The starting design is an antibody Fv modelled against a stress-response A/B barrel domain-containing protein from Chara braunii, possibly a single domain of that protein. All structures and binding outcomes here are model predictions, and experiments might show something different.

Target: MLRHVALLEMKDGTPDSAVAGILTELESLKRTLPAEVKLVNYTFGQDAGLVPSGNAHVAVVADFEDEDGYRAYQSNAEHQAIIKNFIIPHLRKLTTSQFIIKA

Starting design: VH: QVQLVESGPGLVQPSQSLSITCTVSGFSLNSGGVHWVRQSPGKGLEWLGVIQFDIFKEYNAAFISRLSITKDNSKSQVFFKMNSLQPNDTAVYYCDRVDVDLNAMQYWGQGTLVTVSA VL: DVLMTQSPLSLPVSLGDQASISCRSSQTIPERGGYRPLEWYLQKPGQSPKLLIYKVSNRAYGVPDRFSGSGSGTDFTLKISRVEAEDLGVYYCFQSSHDPATFGGGTKLEIK

Predicted structure:
Amino acid sequence: MLRHVALLEMKDGTPDSAVAGILTELESLKRTLPAEVKLVNYTFGQDAGLVPSGNAHVAVVADFEDEDGYRAYQSNAEHQAIIKNFIIPHLRKLTTSQFIIKA
Amino acid sequence: QVQLVESGPGLVQPSQSLSITCTVSGFSLNSGGVHWVRQSPGKGLEWLGVIQFDIFKEYNAAFISRLSITKDNSKSQVFFKMNSLQPNDTAVYYCDRVDVDLNAMQYWGQGTLVTVSA
Amino acid sequence: DVLMTQSPLSLPVSLGDQASISCRSSQTIPERGGYRPLEWYLQKPGQSPKLLIYKVSNRAYGVPDRFSGSGSGTDFTLKISRVEAEDLGVYYCFQSSHDPATFGGGTKLEIK
């Protein structure tokens, strides 16, 4: 199983409504991603505020059966539209990692 | 300070591939994006594509069948490859950095002239 | 593709004149999240384009306040309140709301 993690640092002054919009679009994507994505788990949320500063503002965690599923996710048109229209306008920095999880 | 420098072949034969390397300094490639734009006497300024934040690539539909944009974050380089060049692909090719706060192409390379022989 | 039509193609001025450059898009350039990606660039001979205005009306770093941008929908305007010699060159509008992003054809600001 392949786990993908994305940590989004938003620009200073990004409104709460912009972050809420990102999360809403990801909930919609969760329901519409096609079977070839082989999605096992898809979890995302706003930083809980437990650390005073330095944390990313949004985290996305996606689990796929295999690398082919991850690549189908990357190239998915609805996902790319969300990135372009909802994420990139407010994004300062992105950090990602992909790693294997053994059963 | 932010800088971009294009390095290309100058002269290309018809039907061959074009490869241009954009070497960047003063910013990280995992923050913001790099656009590619060309300028020709016949067509003016044309947006070709973008690579942003490791998660987003977009190509102008007119070029999508023959264009590839990739990058190496550790080398601070963006790679532009376009196949099947013809004489009307002769242009100055620019790589450009989007300023993250402006969301606009604030920093331009000097451009590299690519001539496709007739 | 969204066509960006600029007028005039050439704008002869005297130094100190006010100048106005129009850019019309073939489709509405929508505002998304407080953001309308309509920009203006100036290119002087032998140089790369330089960003003047972003988000319709905001001046880029170091751009003098004699430059102002305005507009909405399909109609956008760049104004220069008092033209100086350093302002001469070709001005381009640009949109990146619709795919692909597109430039206008340019307006040459030149001395009478």

Numbering is sequential along each chain. Antibody residues are marked heavy or light, and all others belong to the target.

The heavy chain makes most of the starting contacts. In CDR-H2, heavy Q52, F53, I55 and F56 cover a largely hydrophobic patch formed by the target's helical I83, loop residues I88 and L91, and strand residue L94. CDR-H3 reaches target K11, P89 and R92. Salt bridges link heavy D101 to target R92, and both heavy E58 and light D99 to target K84. Each variant is built on and compared with the template, the best design up to that point.

What does heavy F53A + light R32I do to the starting design?

Result: Predicted affinity falls sharply. In the template, the heavy F53 ring rests against target I88, L91, R92 and L94, while light R32 in CDR-L1 only grazes N85. The variant cannot be placed reliably, so its contacts are unknown. Losing the ring is a plausible cause, but the two mutations cannot be separated.

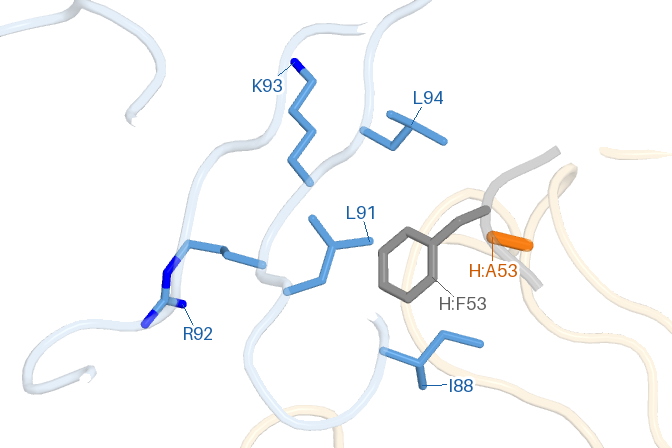
Heavy F53A beside target I88, L91, R92 and L94, with the old side chain gray, the new one orange and the target's residues blue. The close-ups each come from a single predicted structure, whose polar contacts are dashed; the text counts only contacts that most of the models share.

How does heavy F53V + heavy D101N fare?

Result: The pair is computed to be strongly unfavorable, and again no dependable binding arrangement emerges. Valine is hydrophobic but has less reach than phenylalanine, and asparagine lacks the charge that pairs heavy D101 with target R92. Either loss could matter.

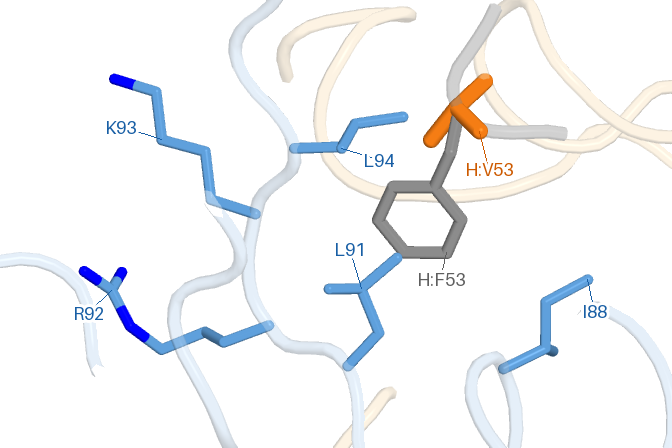
Heavy F53V with target I88, L91, R92 and L94.

What follows from heavy I55V + heavy F56V, both in CDR-H2?

Result: Predicted affinity falls. Heavy I55 packs against target I83 and L94 and hydrogen-bonds to Q80 through its backbone, whereas valine merely brushes Q74, L94 and T96. Heavy F56 covers I83, K84 and I88, of which valine retains only I83. CDR-H3 also loses its packing and salt bridge with R92. Together, the smaller side chains seem to leave the patch underfilled.

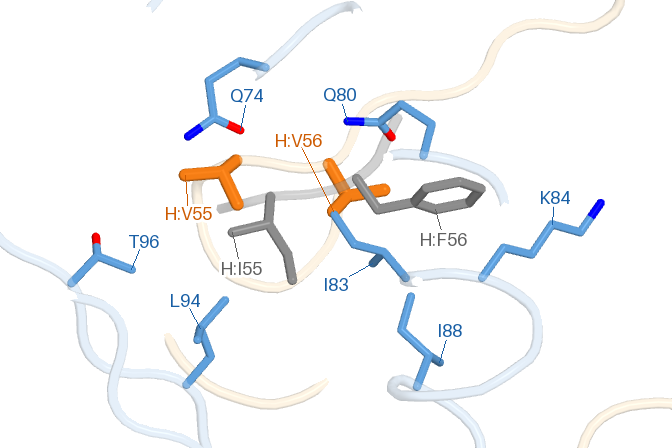
Heavy I55V and heavy F56V among target Q80, I83, K84, I88 and L94.

What is the effect of heavy Q52W + heavy N103D?

Result: Predicted affinity stays about level, and the template is kept. Tryptophan lies against target I88, as glutamine does. In CDR-H3, heavy N103 hydrogen-bonds to K11 and the P89 backbone; aspartate trades these for a salt bridge with K11, while heavy V100 stops packing on that lysine. The gains and losses may cancel.

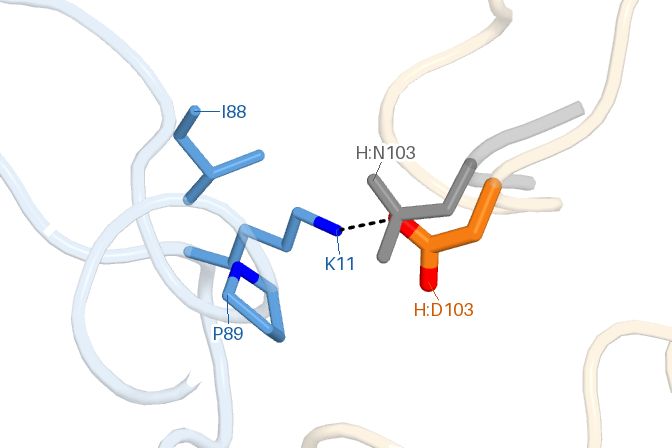
Heavy N103D near target K11, I88 and P89.

What happens with light D99N in CDR-L3?

Result: The mutation is computed to be favorable, and this variant becomes the template. The salt bridge with target K84 disappears, and asparagine has no lasting target contact. Instead, the backbones of light S96 and S97 hydrogen-bond to K84. Heavy F53 loses its packing on L94, heavy V100 its packing on R92, and heavy N103 its hydrogen bond to K11. The lysine may be better accommodated by the loop backbone, though the contacts do not fully explain the gain.

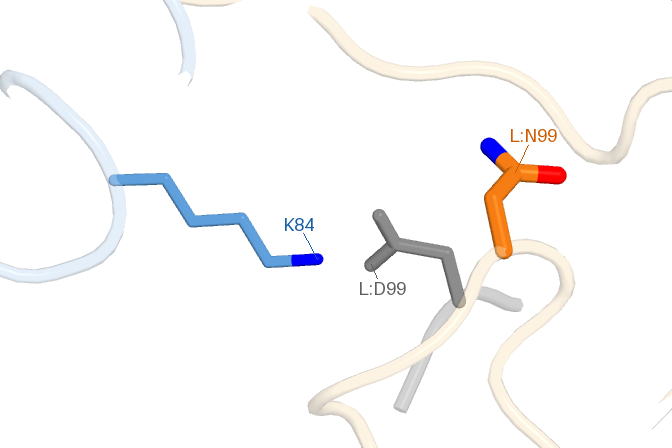
Light D99N and target K84.

How does heavy V100E in CDR-H3 compare with the new template?

Result: Predicted affinity falls. Glutamate keeps valine's backbone hydrogen bond to target K11 but forms no salt bridge, despite the basic residues nearby. Heavy F53 regains L94, while light S97 loses its bond to K84. A charge that sheds water without finding a partner may account for the cost.

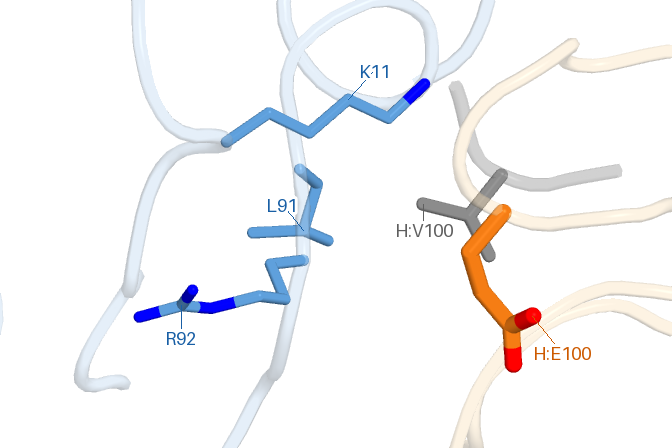
Heavy V100E near target K11, L91 and R92.

What about heavy F53V + heavy D101G?

Result: This combination is computed to be highly unfavorable. Heavy F53 contacts target I88 and L91, while valine contacts L91 and L94, leaving I88. Glycine gives up the R92 salt bridge and only skims K11. New hydrogen bonds, from heavy N30 to the L94 backbone and from heavy N103 to K11 and the P89 backbone, evidently fail to compensate. Neither mutation can be singled out.

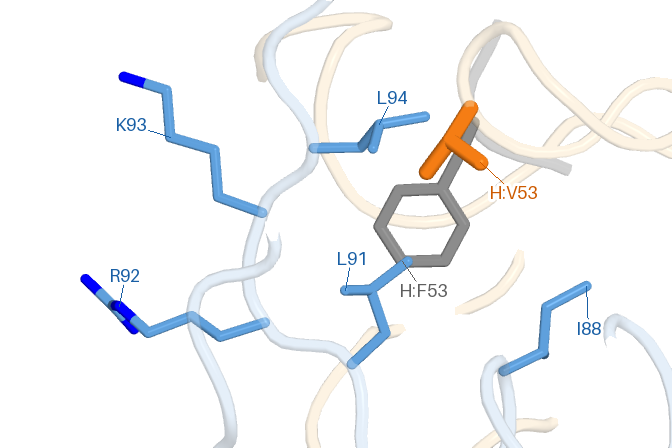
Heavy F53V shown against target I88, L91, R92 and L94.

What does heavy S31L do in CDR-H1?

Result: Predicted affinity is essentially unchanged, so the template stays. Serine, which hydrogen-bonds to the target R92 backbone in the starting design, by now makes only slight contact there. Leucine packs against K93, but that contact appears to add little.

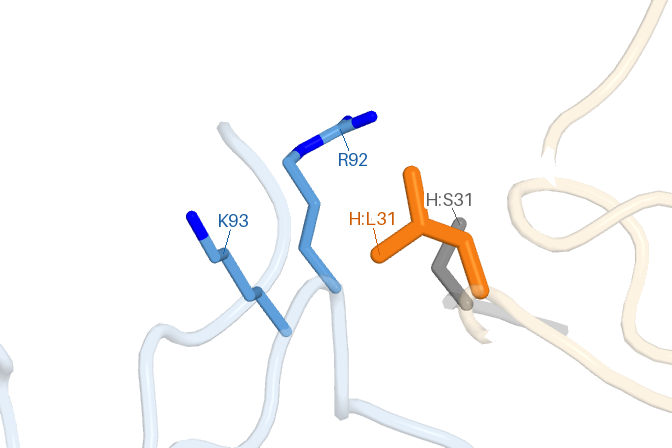
Heavy S31L beside target R92 and K93.

How does heavy D101E fare?

Result: Predicted affinity rises, and the mutation is carried forward alongside light D99N. Glutamate preserves the salt bridge with target R92 and adds a backbone hydrogen bond to K11, while heavy V100 packs on R92 again. The extra methylene probably lets the acid reach the arginine with the loop more comfortably seated.

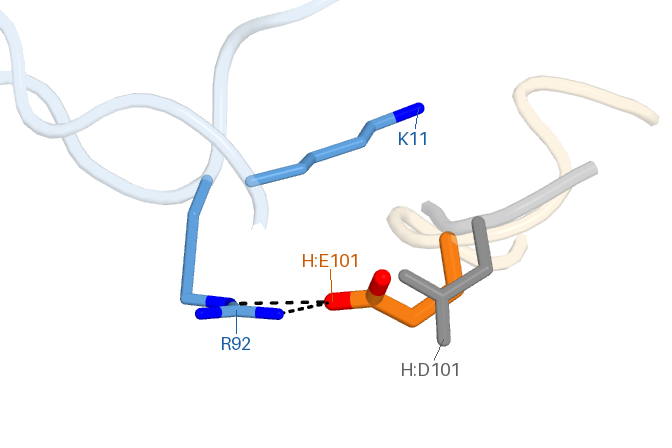
Heavy D101E with target K11 and R92.

What happens with heavy E101L at the same position?

Result: The mutation is computed to be unfavorable. Leucine loses both the R92 salt bridge and the backbone bond to K11, which it only brushes, and heavy V100 comes away from R92. Since leucine is roughly as large as glutamate, this suggests that the position needs negative charge and that bulk is no substitute.

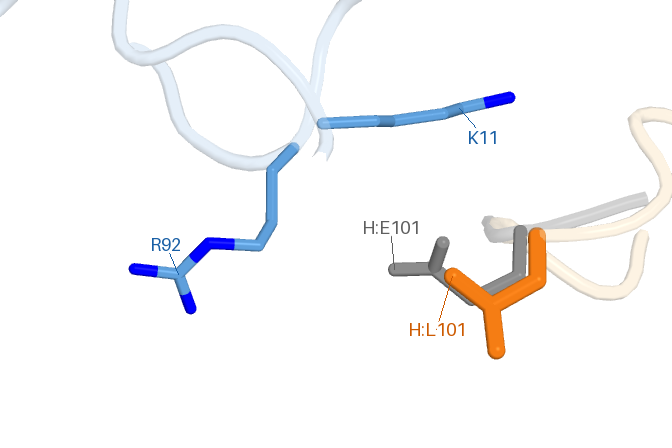
Heavy E101L with target K11 and R92.

What is the effect of heavy S31N?

Result: The change is computed to be about neutral and is not adopted. Where serine just grazes target R92, asparagine packs on K93 and hydrogen-bonds to the L94 backbone. As with leucine, added contact brings no clear predicted benefit, perhaps because water serves this part of the strand about as well.

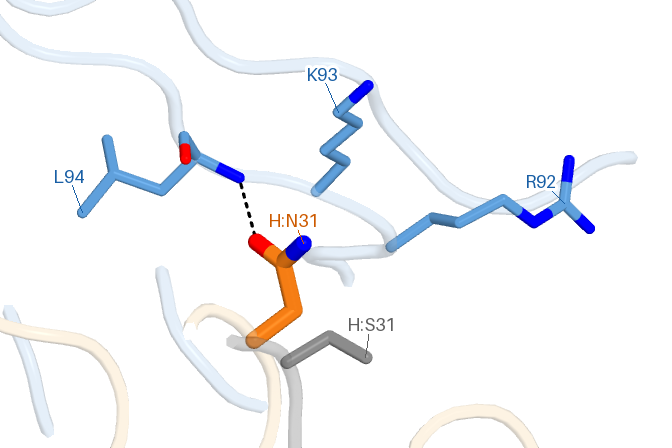
Heavy S31N beside target R92, K93 and L94.

How does heavy I55Y compare?

Result: Predicted affinity falls steeply. Isoleucine's packing on target I83 and L94 and its backbone bond to Q80 give way to glancing contacts with Y70 and Q74. Heavy F53 also loses R92, and light S97 its bond to K84. The long, rigid tyrosine apparently cannot fit where the branched aliphatic side chain sits.

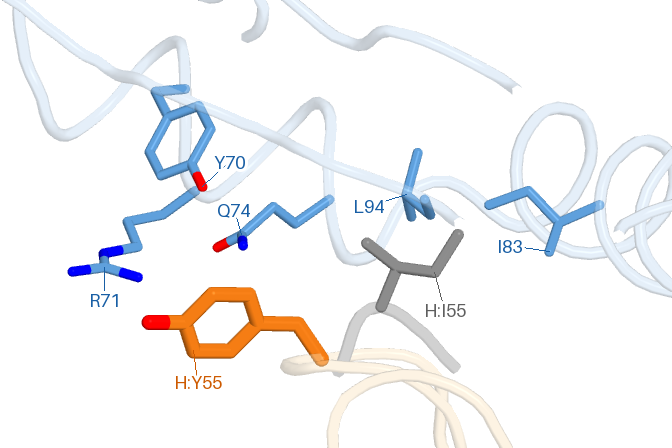
Heavy I55Y among target Y70, Q74, I83 and L94.

What follows from light S96G in CDR-L3?

Result: Predicted affinity hardly moves, and the template is retained. The backbone hydrogen bond from light S96 to target K84 fades to a marginal contact. That bond seems dispensable, possibly because the lysine has other partners.

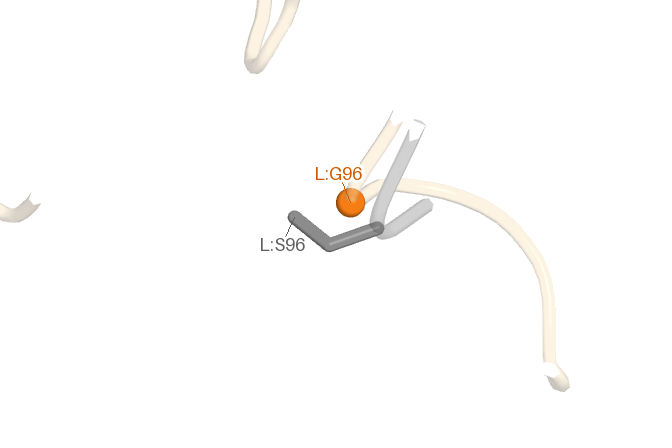
Light S96G, with no target residue close enough to be drawn.

What does heavy V100N do?

Result: It is computed to be unfavorable. The backbone bond to target K11 survives, but valine's packing on R92 is lost, as is that of heavy F53. A polar amide probably suits the arginine's hydrocarbon stem less well than valine's methyl groups do.

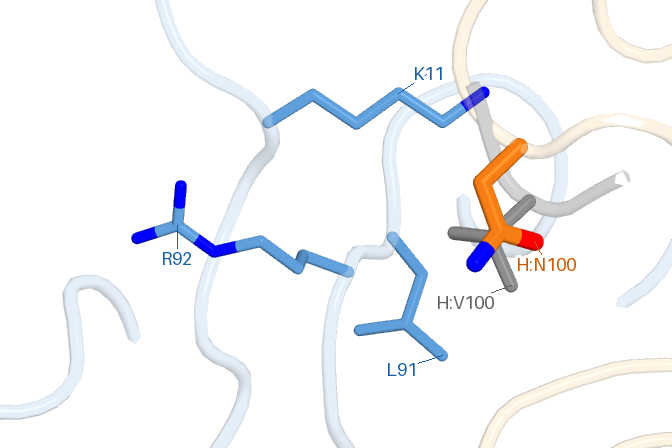
Heavy V100N near target K11, L91 and R92.

And heavy V100F?

Result: Predicted affinity falls by a wide margin. Phenylalanine keeps the backbone bond to target K11 and packs on both K11 and R92, yet heavy F53 loses its R92 contact. The contacts alone do not explain so large a drop, though the ring may crowd the site. Taken with glutamate and asparagine, this points to a position suited to something small and nonpolar.

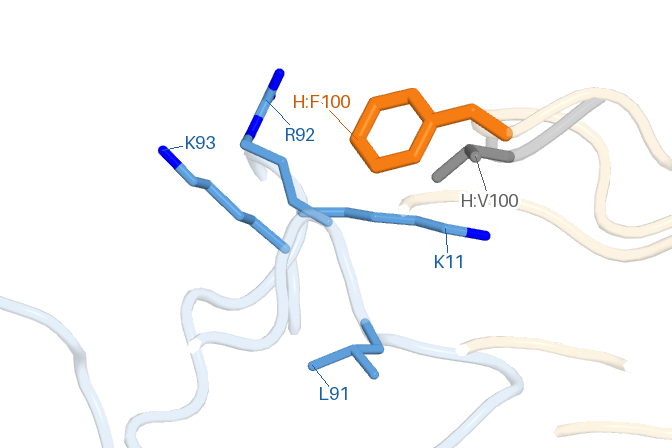
Heavy V100F near target K11, L91, R92 and K93.

How does heavy F53Y + light P37F fare?

Result: The pair is computed to be favorable and joins the template. Tyrosine keeps phenylalanine's packing on target I88, L91 and L94, gives up R92, and hydrogen-bonds to the L91 backbone. In CDR-L1, proline has no persistent target contact, whereas phenylalanine rests on P89. Heavy N103 gains hydrogen bonds to K11 and the I88 backbone, and light R32 gains one to the K84 backbone, while light S96 loses its bond to K84. Both rings plausibly help, but neither mutation is tested alone.

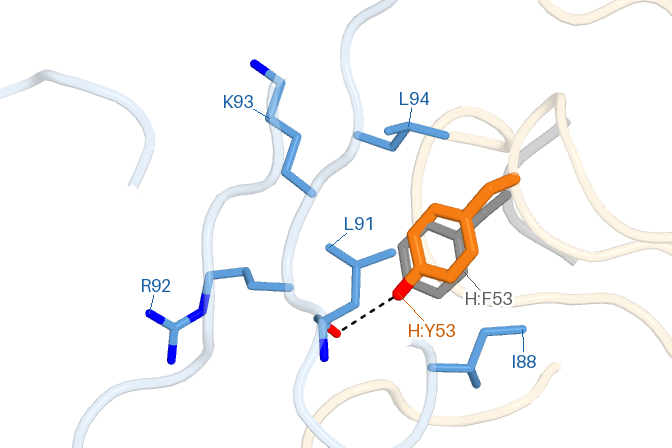
Heavy F53Y with target I88, L91, R92 and L94.

What happens with light R32G in CDR-L1?

Result: Predicted affinity falls, and the template stands. Arginine now packs along target K84 and N85 and hydrogen-bonds to the K84 backbone, whereas glycine scarcely reaches N85. Light Y35 also loses its packing on H90, suggesting that the arginine helps hold this loop against the target.

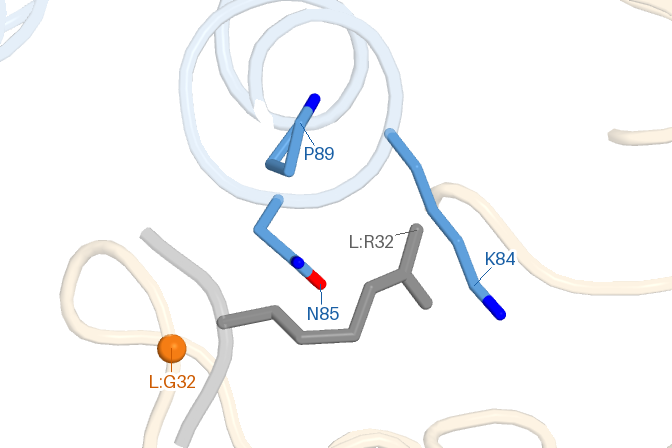
Light R32G near target K84, N85 and P89.

The best design overall carries heavy F53Y + heavy D101E + light P37F + light D99N. Its interface is confidently modelled, and its predicted affinity is far above that of the starting design.

Final design: VH: QVQLVESGPGLVQPSQSLSITCTVSGFSLNSGGVHWVRQSPGKGLEWLGVIQYDIFKEYNAAFISRLSITKDNSKSQVFFKMNSLQPNDTAVYYCDRVDVELNAMQYWGQGTLVTVSA VL: DVLMTQSPLSLPVSLGDQASISCRSSQTIPERGGYRFLEWYLQKPGQSPKLLIYKVSNRAYGVPDRFSGSGSGTDFTLKISRVEAEDLGVYYCFQSSHNPATFGGGTKLEIK

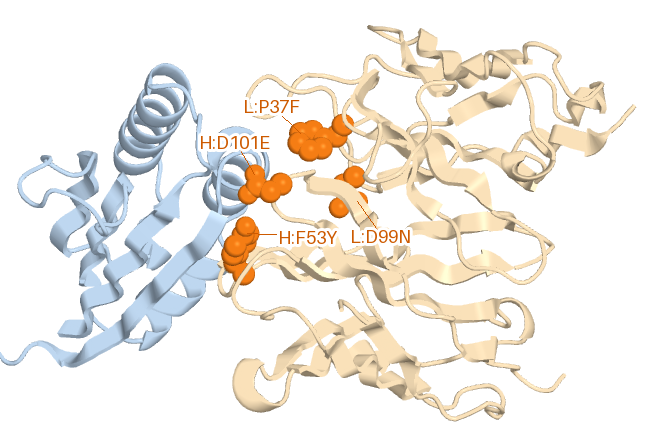
The whole final complex, with the target pale blue, the binder pale orange and side chains that differ from the start as orange spheres.

For this target, the predictions favor close hydrophobic coverage of I83, I88, L91 and L94, with aromatic rings at heavy 53 and 56 and isoleucine at heavy 55. Beside target K11 and R92, they favor a compact valine at heavy 100 and an acid at heavy 101, preferably glutamate. Target K84 pairs with heavy E58 and the light S97 backbone, with neutral asparagine preferred to aspartate at light 99. Along target K84, N85, P89 and H90, the favored design uses the long light R32 and the rings of light Y35 and F37. Heavy 31 and light 96 tolerate the changes tried.

The predictions argue against shrinking the CDR-H2 hydrophobic residues, although that is tested only in paired mutations. They also disfavor large rings at heavy 55 or 100, polar side chains at heavy 100, and removing the charge at heavy 101 or the side chain at light 32. Extra contacts or salt bridges do not by themselves raise predicted affinity.